The target was 60S ribosomal protein L27 from flowering plants (Mesangiospermae).

Target sequence: MVKFLKQNKAVVVLQGRFAGRKAVIVRSFDDGTRDRPYGHCLVAGIAKYPKKVIRKDSAKKTAKKSRVKAFIKLVNYNHLMPTRYTLDVDLKDVVTVDALQSRDKKVTAAKETKARFEERFKTGKNRWFFTKLRF

Starting minibinder sequence: EEEDEDDEDDEEYKKLLKKFRKLLRKVLKALEEKEEKSKGKGDPDRDFLRELKEIIEWLFEEAEEMDLEDLKFFIKILKRFLKLL

Predicted starting complex, target first:
């Protein structure tokens, strides 16, 4: 289980408001914590996915289509589907447990996470992560 | 281990491994049926289903290295994933 739910592993959220959404593990708590005495992960995920960008789009249209909305959450291991994919976007300095302690910190962390996801999307890398699962 | 024959966990392990592989086949079949129904749709939908199938196939490959706790975990997870399909 540890090797399947480690830092930088891409996962699919299975329950709650963000069910079906892709996220990346920022930190794992295999033995739990005082407040959460069970295996859980700090994840950063995509709340709103970017749209497909084509070469003929203007710079303004491309920027609009590249927008992402992010979420940050602590999620029980039992609500995360591991994948074979990894995402090496550096989020450790932005996405922390402390960032979830207040509304202001959470908004700031989500805004920074959004910016880093958008930067990665524009490179064309990790296309699977930025593509919404359509069931 | 491979030489031990009277381990109760070994019997539970074999049972769970069989259940896990059966569940993987069920999920894969559901994905293949969804892929078949998407004929005539855009290539992005077929690419998504193919990538999901590759994840399931990856889990088939990983099954031999899973311990008892891994099997229990993935059985729960695959049931939840199947509900999303």
């Amino acid at each position: 289980m540890v090797k399947f739910l480690k830092q930088n592993k891409a996962v699919v959220v299975l329950q709650g408001r963000f069910a079906g959404r892709k996220a990346v593990i920022v930190r794992s708590f295999d033995d739990g914590t005082r407040d959460r005495p069970y295996g859980h992960c700090l994840v950063a995920g995509i709340a709103k996915y970017p749209k497909k960008v084509i070469r003929k789009d203007s710079a303004k249209k491309t920027a609009k289509k590249s927008r992402v909305k992010a979420f940050i959450k602590l999620v029980n291991y039992n609500h995360l589907m591991p994948t074979r994919y990894t995402l090496d976007v550096d989020l450790k300095d932005v996405v922390t447990v402390d960032a979830l302690q207040s509304r202001d910190k959470k908004v700031t962390a989500a805004k920074e996470t959004k910016a880093r996801f958008e930067e990665r999307f524009k490179t064309g890398k990790n296309r699977w992560f930025f593509t919404k699962l359509r069931f | 281990e491979e030489e031990d024959e009277d381990d109760e966990d070994d019997e539970e392990y074999k049972k769970l491994l069989k259940k896990f592989r059966k569940l993987l086949r069920k999920v894969l079949k559901a994905l293949e049926e969804k892929e078949e129904k998407s004929k005539g749709k855009g290539d992005p939908d077929r690419d998504f289903l193919r990538e999901l199938k590759e994840i399931i196939e990856w889990l088939f490959e990983e099954a031999e290295e899973m311990d008892l706790e891994d099997l229990k975990f993935f059985i729960k997870i695959l049931k939840r994933f199947l509900k999303l399909l």

All structures and binding effects described here were predicted by computation, not measured.

## Mutant 1: F48→S

Binder F48, in helix 2, rested against target T131. With F48→S, predicted affinity rose sharply. The serine hydrogen-bonded to the backbone of target K132 and R134 and lay against L133 and R134, while binder L52 reached target F135. A small polar side chain probably let the target's C-terminal tail settle closer. This mutant became the current lead.

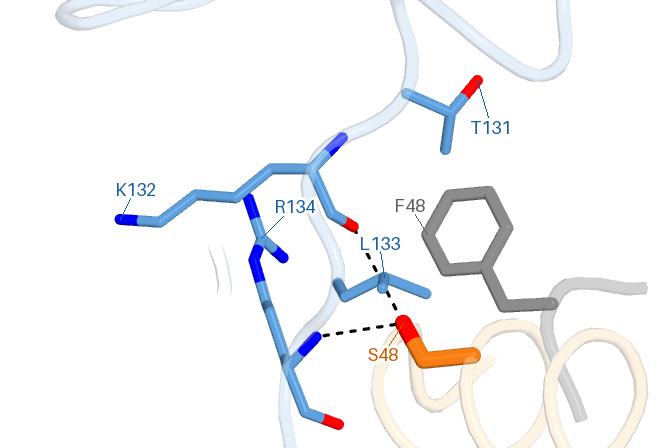
F48→S, with the old side chain gray, the new one orange, and target T131, K132, L133 and R134 blue. These views use one predicted model apiece and draw its polar contacts as dashes; a bond that most other predictions lack is treated as absent in the text.

## Mutant 2: F73→H, L78→F, R80→L

In helix 3, binder F73 touched target M1, L5, Y77 and P82, and binder L78 had no steady partner. Binder R80 met target L14 and H79 and hydrogen-bonded to the N78 backbone. Together, the substitutions made for a better predicted binder, which became the current lead.

H73 kept target M1 and hydrogen-bonded to N78, F78 reached target M81, and binder L80 retained target L14 and H79. Better nonpolar packing may have helped, but no single substitution could be credited.

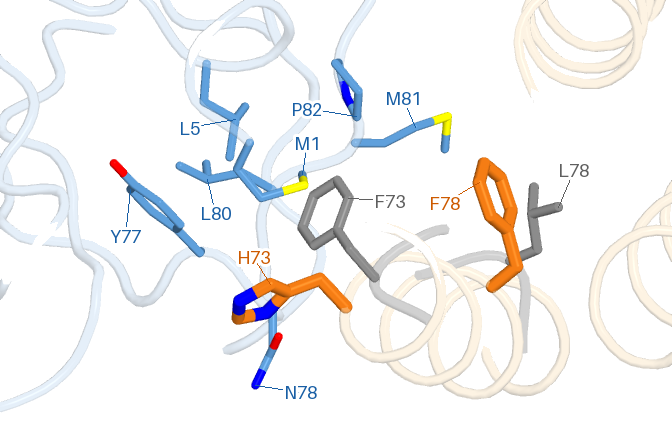
F73→H and L78→F beside target M1, Y77, N78, M81 and P82.

## Mutant 3: E65→A, F81→R, L85→Q

Binder E65 formed a salt bridge with target K3, F81 sat among target L14, M81 and F135, and L85 also touched F135. What these substitutions did to predicted binding was weaken it greatly. The salt bridge vanished, R81 kept only target L14, and Q85 had no lasting contact. Putting a charge into a hydrophobic cluster was a plausible cause, though not an isolated one.

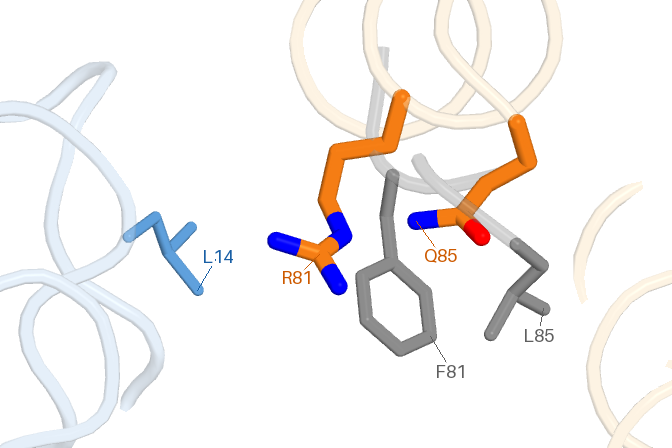
F81→R and L85→Q near target L14, with the old binder laid onto the new pose.

## Mutant 4: I77→K

Binder I77, in helix 3, lay against target N78 and M81. With I77→K, the modelled grip loosened. The lysine touched target M1, L14 and N78 and hydrogen-bonded to the backbone of target Y77 and L80, but left M81. Binder F81 also lost target F135, and binder E65 its salt bridge. The new hydrogen bonds may not have repaid the cost of partly burying a charge.

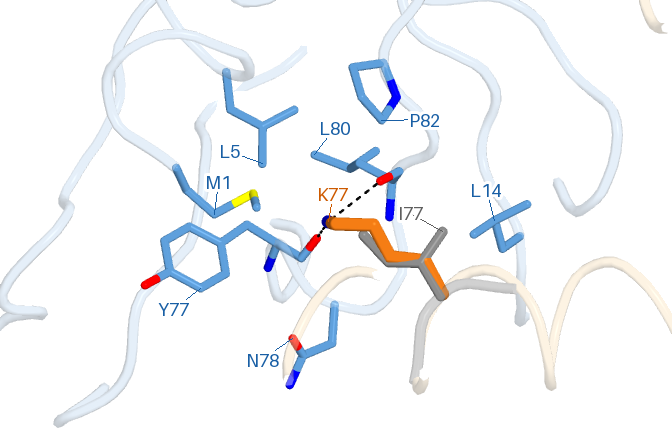
I77→K among target M1, L14, Y77, N78 and L80.

## Mutant 5: D70→Y

Binder D70, early in helix 3, touched target M1 and hydrogen-bonded to its backbone. Predicted affinity fell steeply with D70→Y. The tyrosine kept both interactions and added target F4, although binder F74 lost M1. These contacts did not explain so large a drop; a compact acid may simply suit the target's amino terminus better.

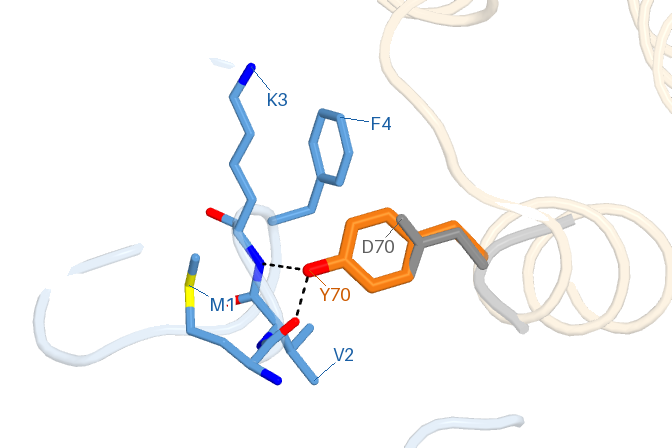
D70→Y beside target M1, V2, K3 and F4.

## Mutant 6: E54→D

Binder E54, in helix 2, had no stable contact with the target. E54→D made for an essentially unchanged predicted binder, and the current lead stayed. The shorter acid only grazed target R84, suggesting a position at the rim of the interface.

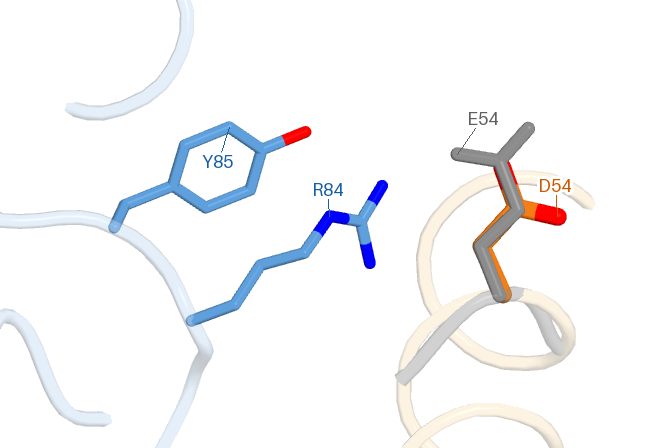
E54→D near target R84 and Y85.

## Mutant 7: S48→K, H73→N, L80→R

Binder S48 lay against target L133 and R134, bonding to the latter's backbone. H73 engaged target M1 and N78, and binder L80 covered target L14 and H79. The combined effect on predicted binding was to weaken it severely.

K48 touched only target T131, as the original phenylalanine had, and binder L52 lost target F135. N73 scarcely reached its partners, while R80 added hydrogen bonds to target Q15 and the N78 backbone. Undoing the fit against the tail probably contributed.

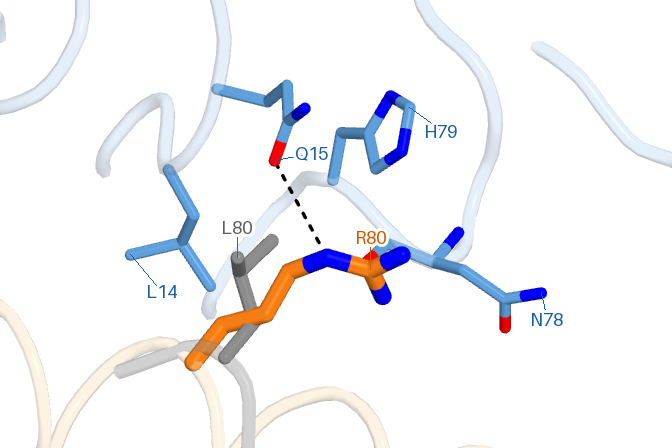
L80→R beside target L14, Q15, N78 and H79.

## Mutant 8: L80→M

Here binder L80, which rested on target L14 and H79, was changed alone. The predicted grip of the L80→M variant slackened. Methionine kept both partners and added target Q15, so lost contacts were not the explanation. Branched leucine may fit this patch more snugly than a longer, more flexible chain.

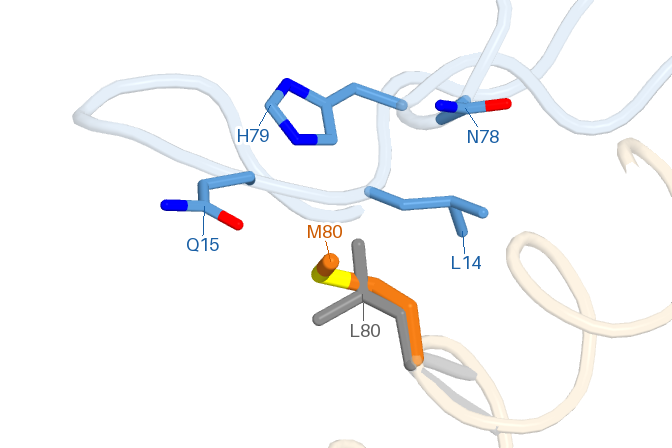
L80→M with target L14, Q15, N78 and H79.

## Mutant 9: P44→Q, L80→Q

Binder P44, at the start of helix 2, touched target R134, and binder L80 sat on target L14 and H79. Computed affinity went far down with this pair. Q44 kept R134 and hydrogen-bonded to the backbone of target K132, but Q80 merely brushed target Q15, and binder I77, L84 and L85 each lost packing. A polar residue at position 80 may have unsettled this end of helix 3.

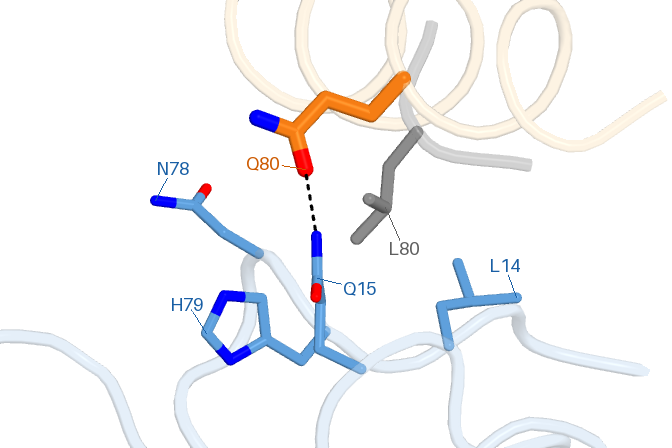
L80→Q near target L14, Q15, N78 and H79.

## Mutant 10: G42→D, D45→Y

Binder G42, in the loop before helix 2, had no regular partner, while D45 touched target R134. Against the target, the two substitutions made for a better predicted binder, and both passed into the current lead. D42 formed a salt bridge with target R134, and Y45 lay against R134 and F135. The pair seemed to divide the work, with an acid for the arginine's charge and a ring for the tail's nonpolar surface, though neither was tested alone.

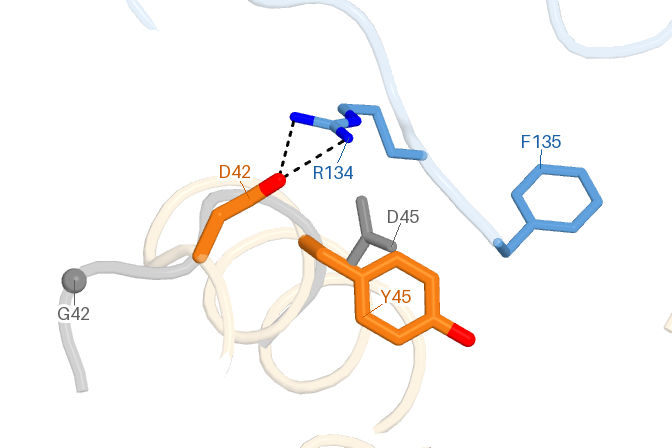
G42→D and D45→Y beside target R134 and F135.

## Mutant 11: D4→G, E54→D, I77→T

Binder D4 made no steady contact, E54 skimmed target R84 and Y85, and I77 touched target N78, L80 and M81. These substitutions left predicted binding about as it was, and were not kept. G4 and D54 made little or no contact. T77 held only target N78, adding a hydrogen bond to its backbone. That bond may have offset the lost packing without bringing lysine's length and charge.

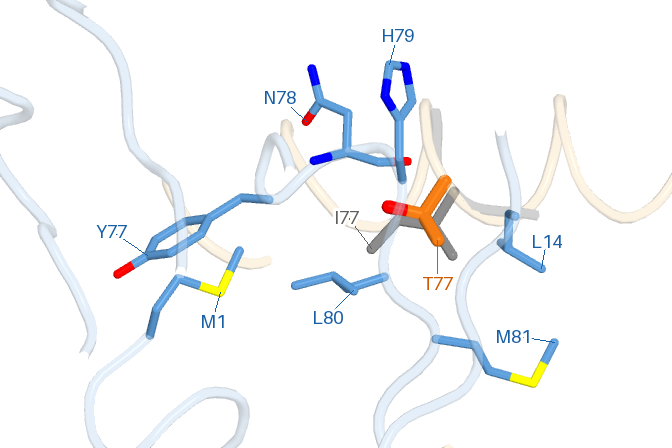
I77→T among target L14, N78, H79, L80 and M81.

## Mutant 12: E54→D

E54→D recurred alone, now in a current lead whose E54 lightly touched target R84 and Y85. The modelled grip neither tightened nor loosened appreciably, and E54 stayed. D54 made a backbone hydrogen bond with target R84, probably worth little where water could serve as well.

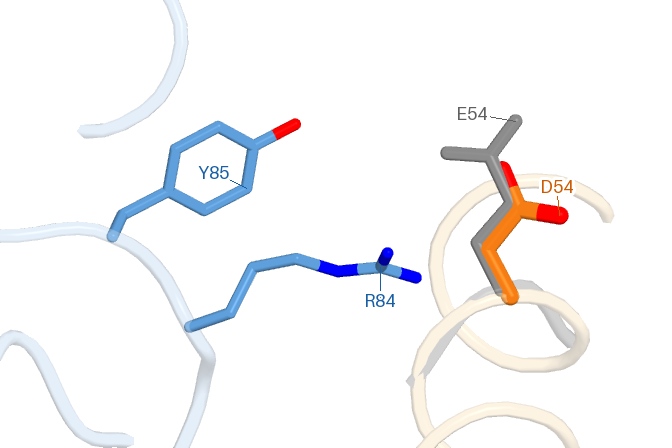
E54→D alongside target R84 and Y85.

## Mutant 13: Y45→G, S48→A

Binder Y45 covered target R134 and F135, while S48 touched target L133 and R134 and bonded to the R134 backbone. Predicted affinity dropped heavily. G45 only grazed target T131 and K132, and A48 shifted to T131, with a backbone hydrogen bond to target W128. Removing both ring and hydroxyl probably loosened the end of the tail, although their shares could not be separated.

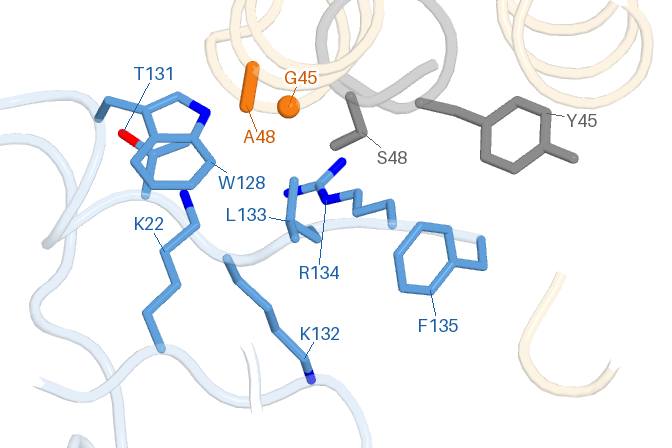
Y45→G and S48→A near target W128 and T131 through F135.

## Mutant 14: E54→I

Binder E54 had only glancing contact with target R84 and Y85. E54→I made for much the same predicted binder and was not carried forward. The isoleucine found no steady partner, again suggesting that this side chain mattered little.

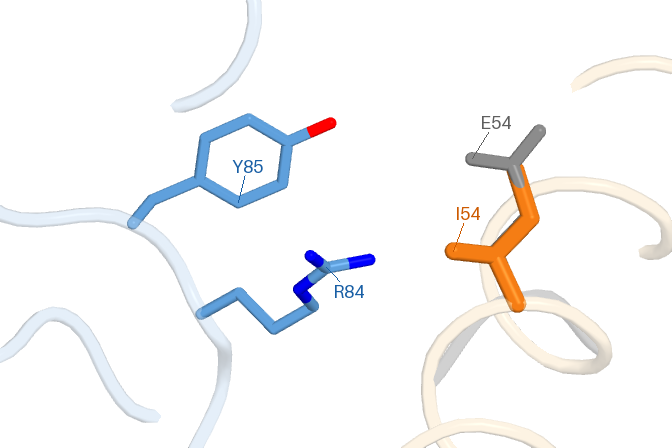
E54→I near target R84 and Y85.

## Mutant 15: L80→N

Binder L80 still leaned on target L14 and H79. What L80→N did to computed binding was weaken it drastically. The asparagine held no lasting contact, binder K76 lost target N78, and binder I77 lost target L80 and M81. Because asparagine roughly resembles leucine in shape, this single substitution pointed to a need for nonpolar surface here.

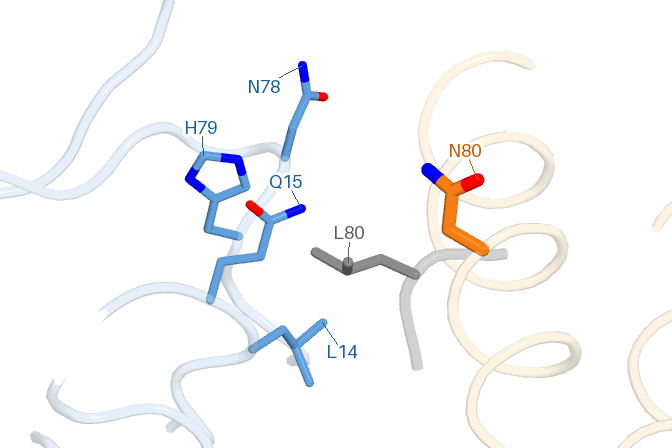
L80→N beside target L14, Q15, N78 and H79.

## Mutant 16: M66→W, I77→V, L84→F

Binder M66, in the loop between helices 2 and 3, touched target F4. I77 met target N78, L80 and M81, and L84 met target L14. The predicted grip of this variant loosened greatly.

W66 stayed on target F4, V77 kept only target N78, and F84 moved to target A19 and F135. Binder E62 lost its salt bridge to target K3, and D70 its hydrogen bond to target M1. The larger rings may have displaced the binder, but the shorter valine could also have contributed.

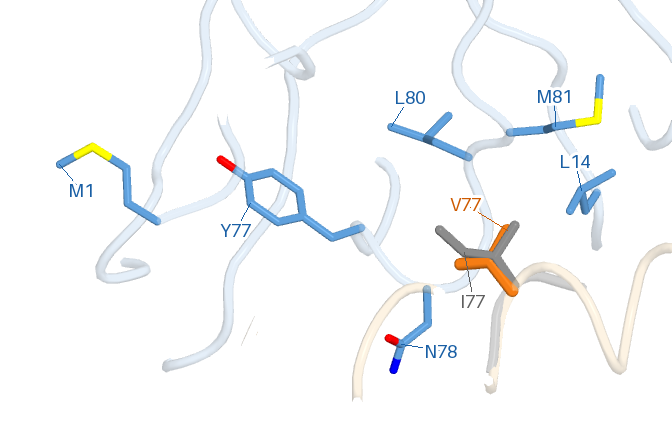
I77→V among target M1, L14, Y77, N78, L80 and M81.

## The resulting design

The best design overall was mutant 10, predicted to bind far better than the start. It carried G42→D, D45→Y, F48→S, F73→H, L78→F and R80→L.

Final sequence: EEEDEDDEDDEEYKKLLKKFRKLLRKVLKALEEKEEKSKGKDDPYRDSLRELKEIIEWLFEEAEEMDLEDLKHFIKIFKLFLKLL

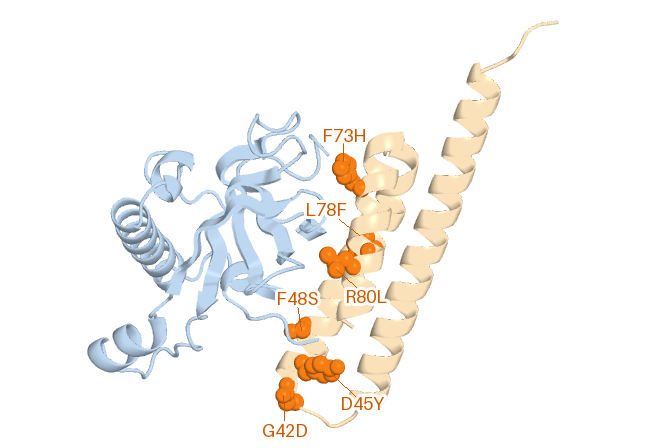
The final complex, with the target pale blue, the binder pale orange and side chains that differ from the start as orange spheres.

The predictions favored a binder that held both ends of the target chain and the nonpolar surface between them. At the C-terminal tail, they preferred a small hydrogen-bonding serine at binder position 48 and, as a pair, an acid at 42 and an aromatic ring at 45. At the N-terminus, the best design kept binder D70 on target M1, the acids E62 and E65 on target K3, and W58 and F74 on target F4.

In between, the predictions favored leucine at binder position 80, against target L14 and H79. It was accompanied by hydrophobic binder I55, I77, F78 and F81 around target M81, and by H73 bonded to target N78. Binder position 54 was tolerant, and 77 accepted threonine in one combination.

The clearest things to avoid were asparagine or methionine at binder position 80, lysine at 77, and a bulky ring at 48 or 70. Combined substitutions also cautioned against a charge at 81 and added bulk at 66 and 84. New contacts alone did not guarantee stronger predicted binding, particularly when existing packing was lost.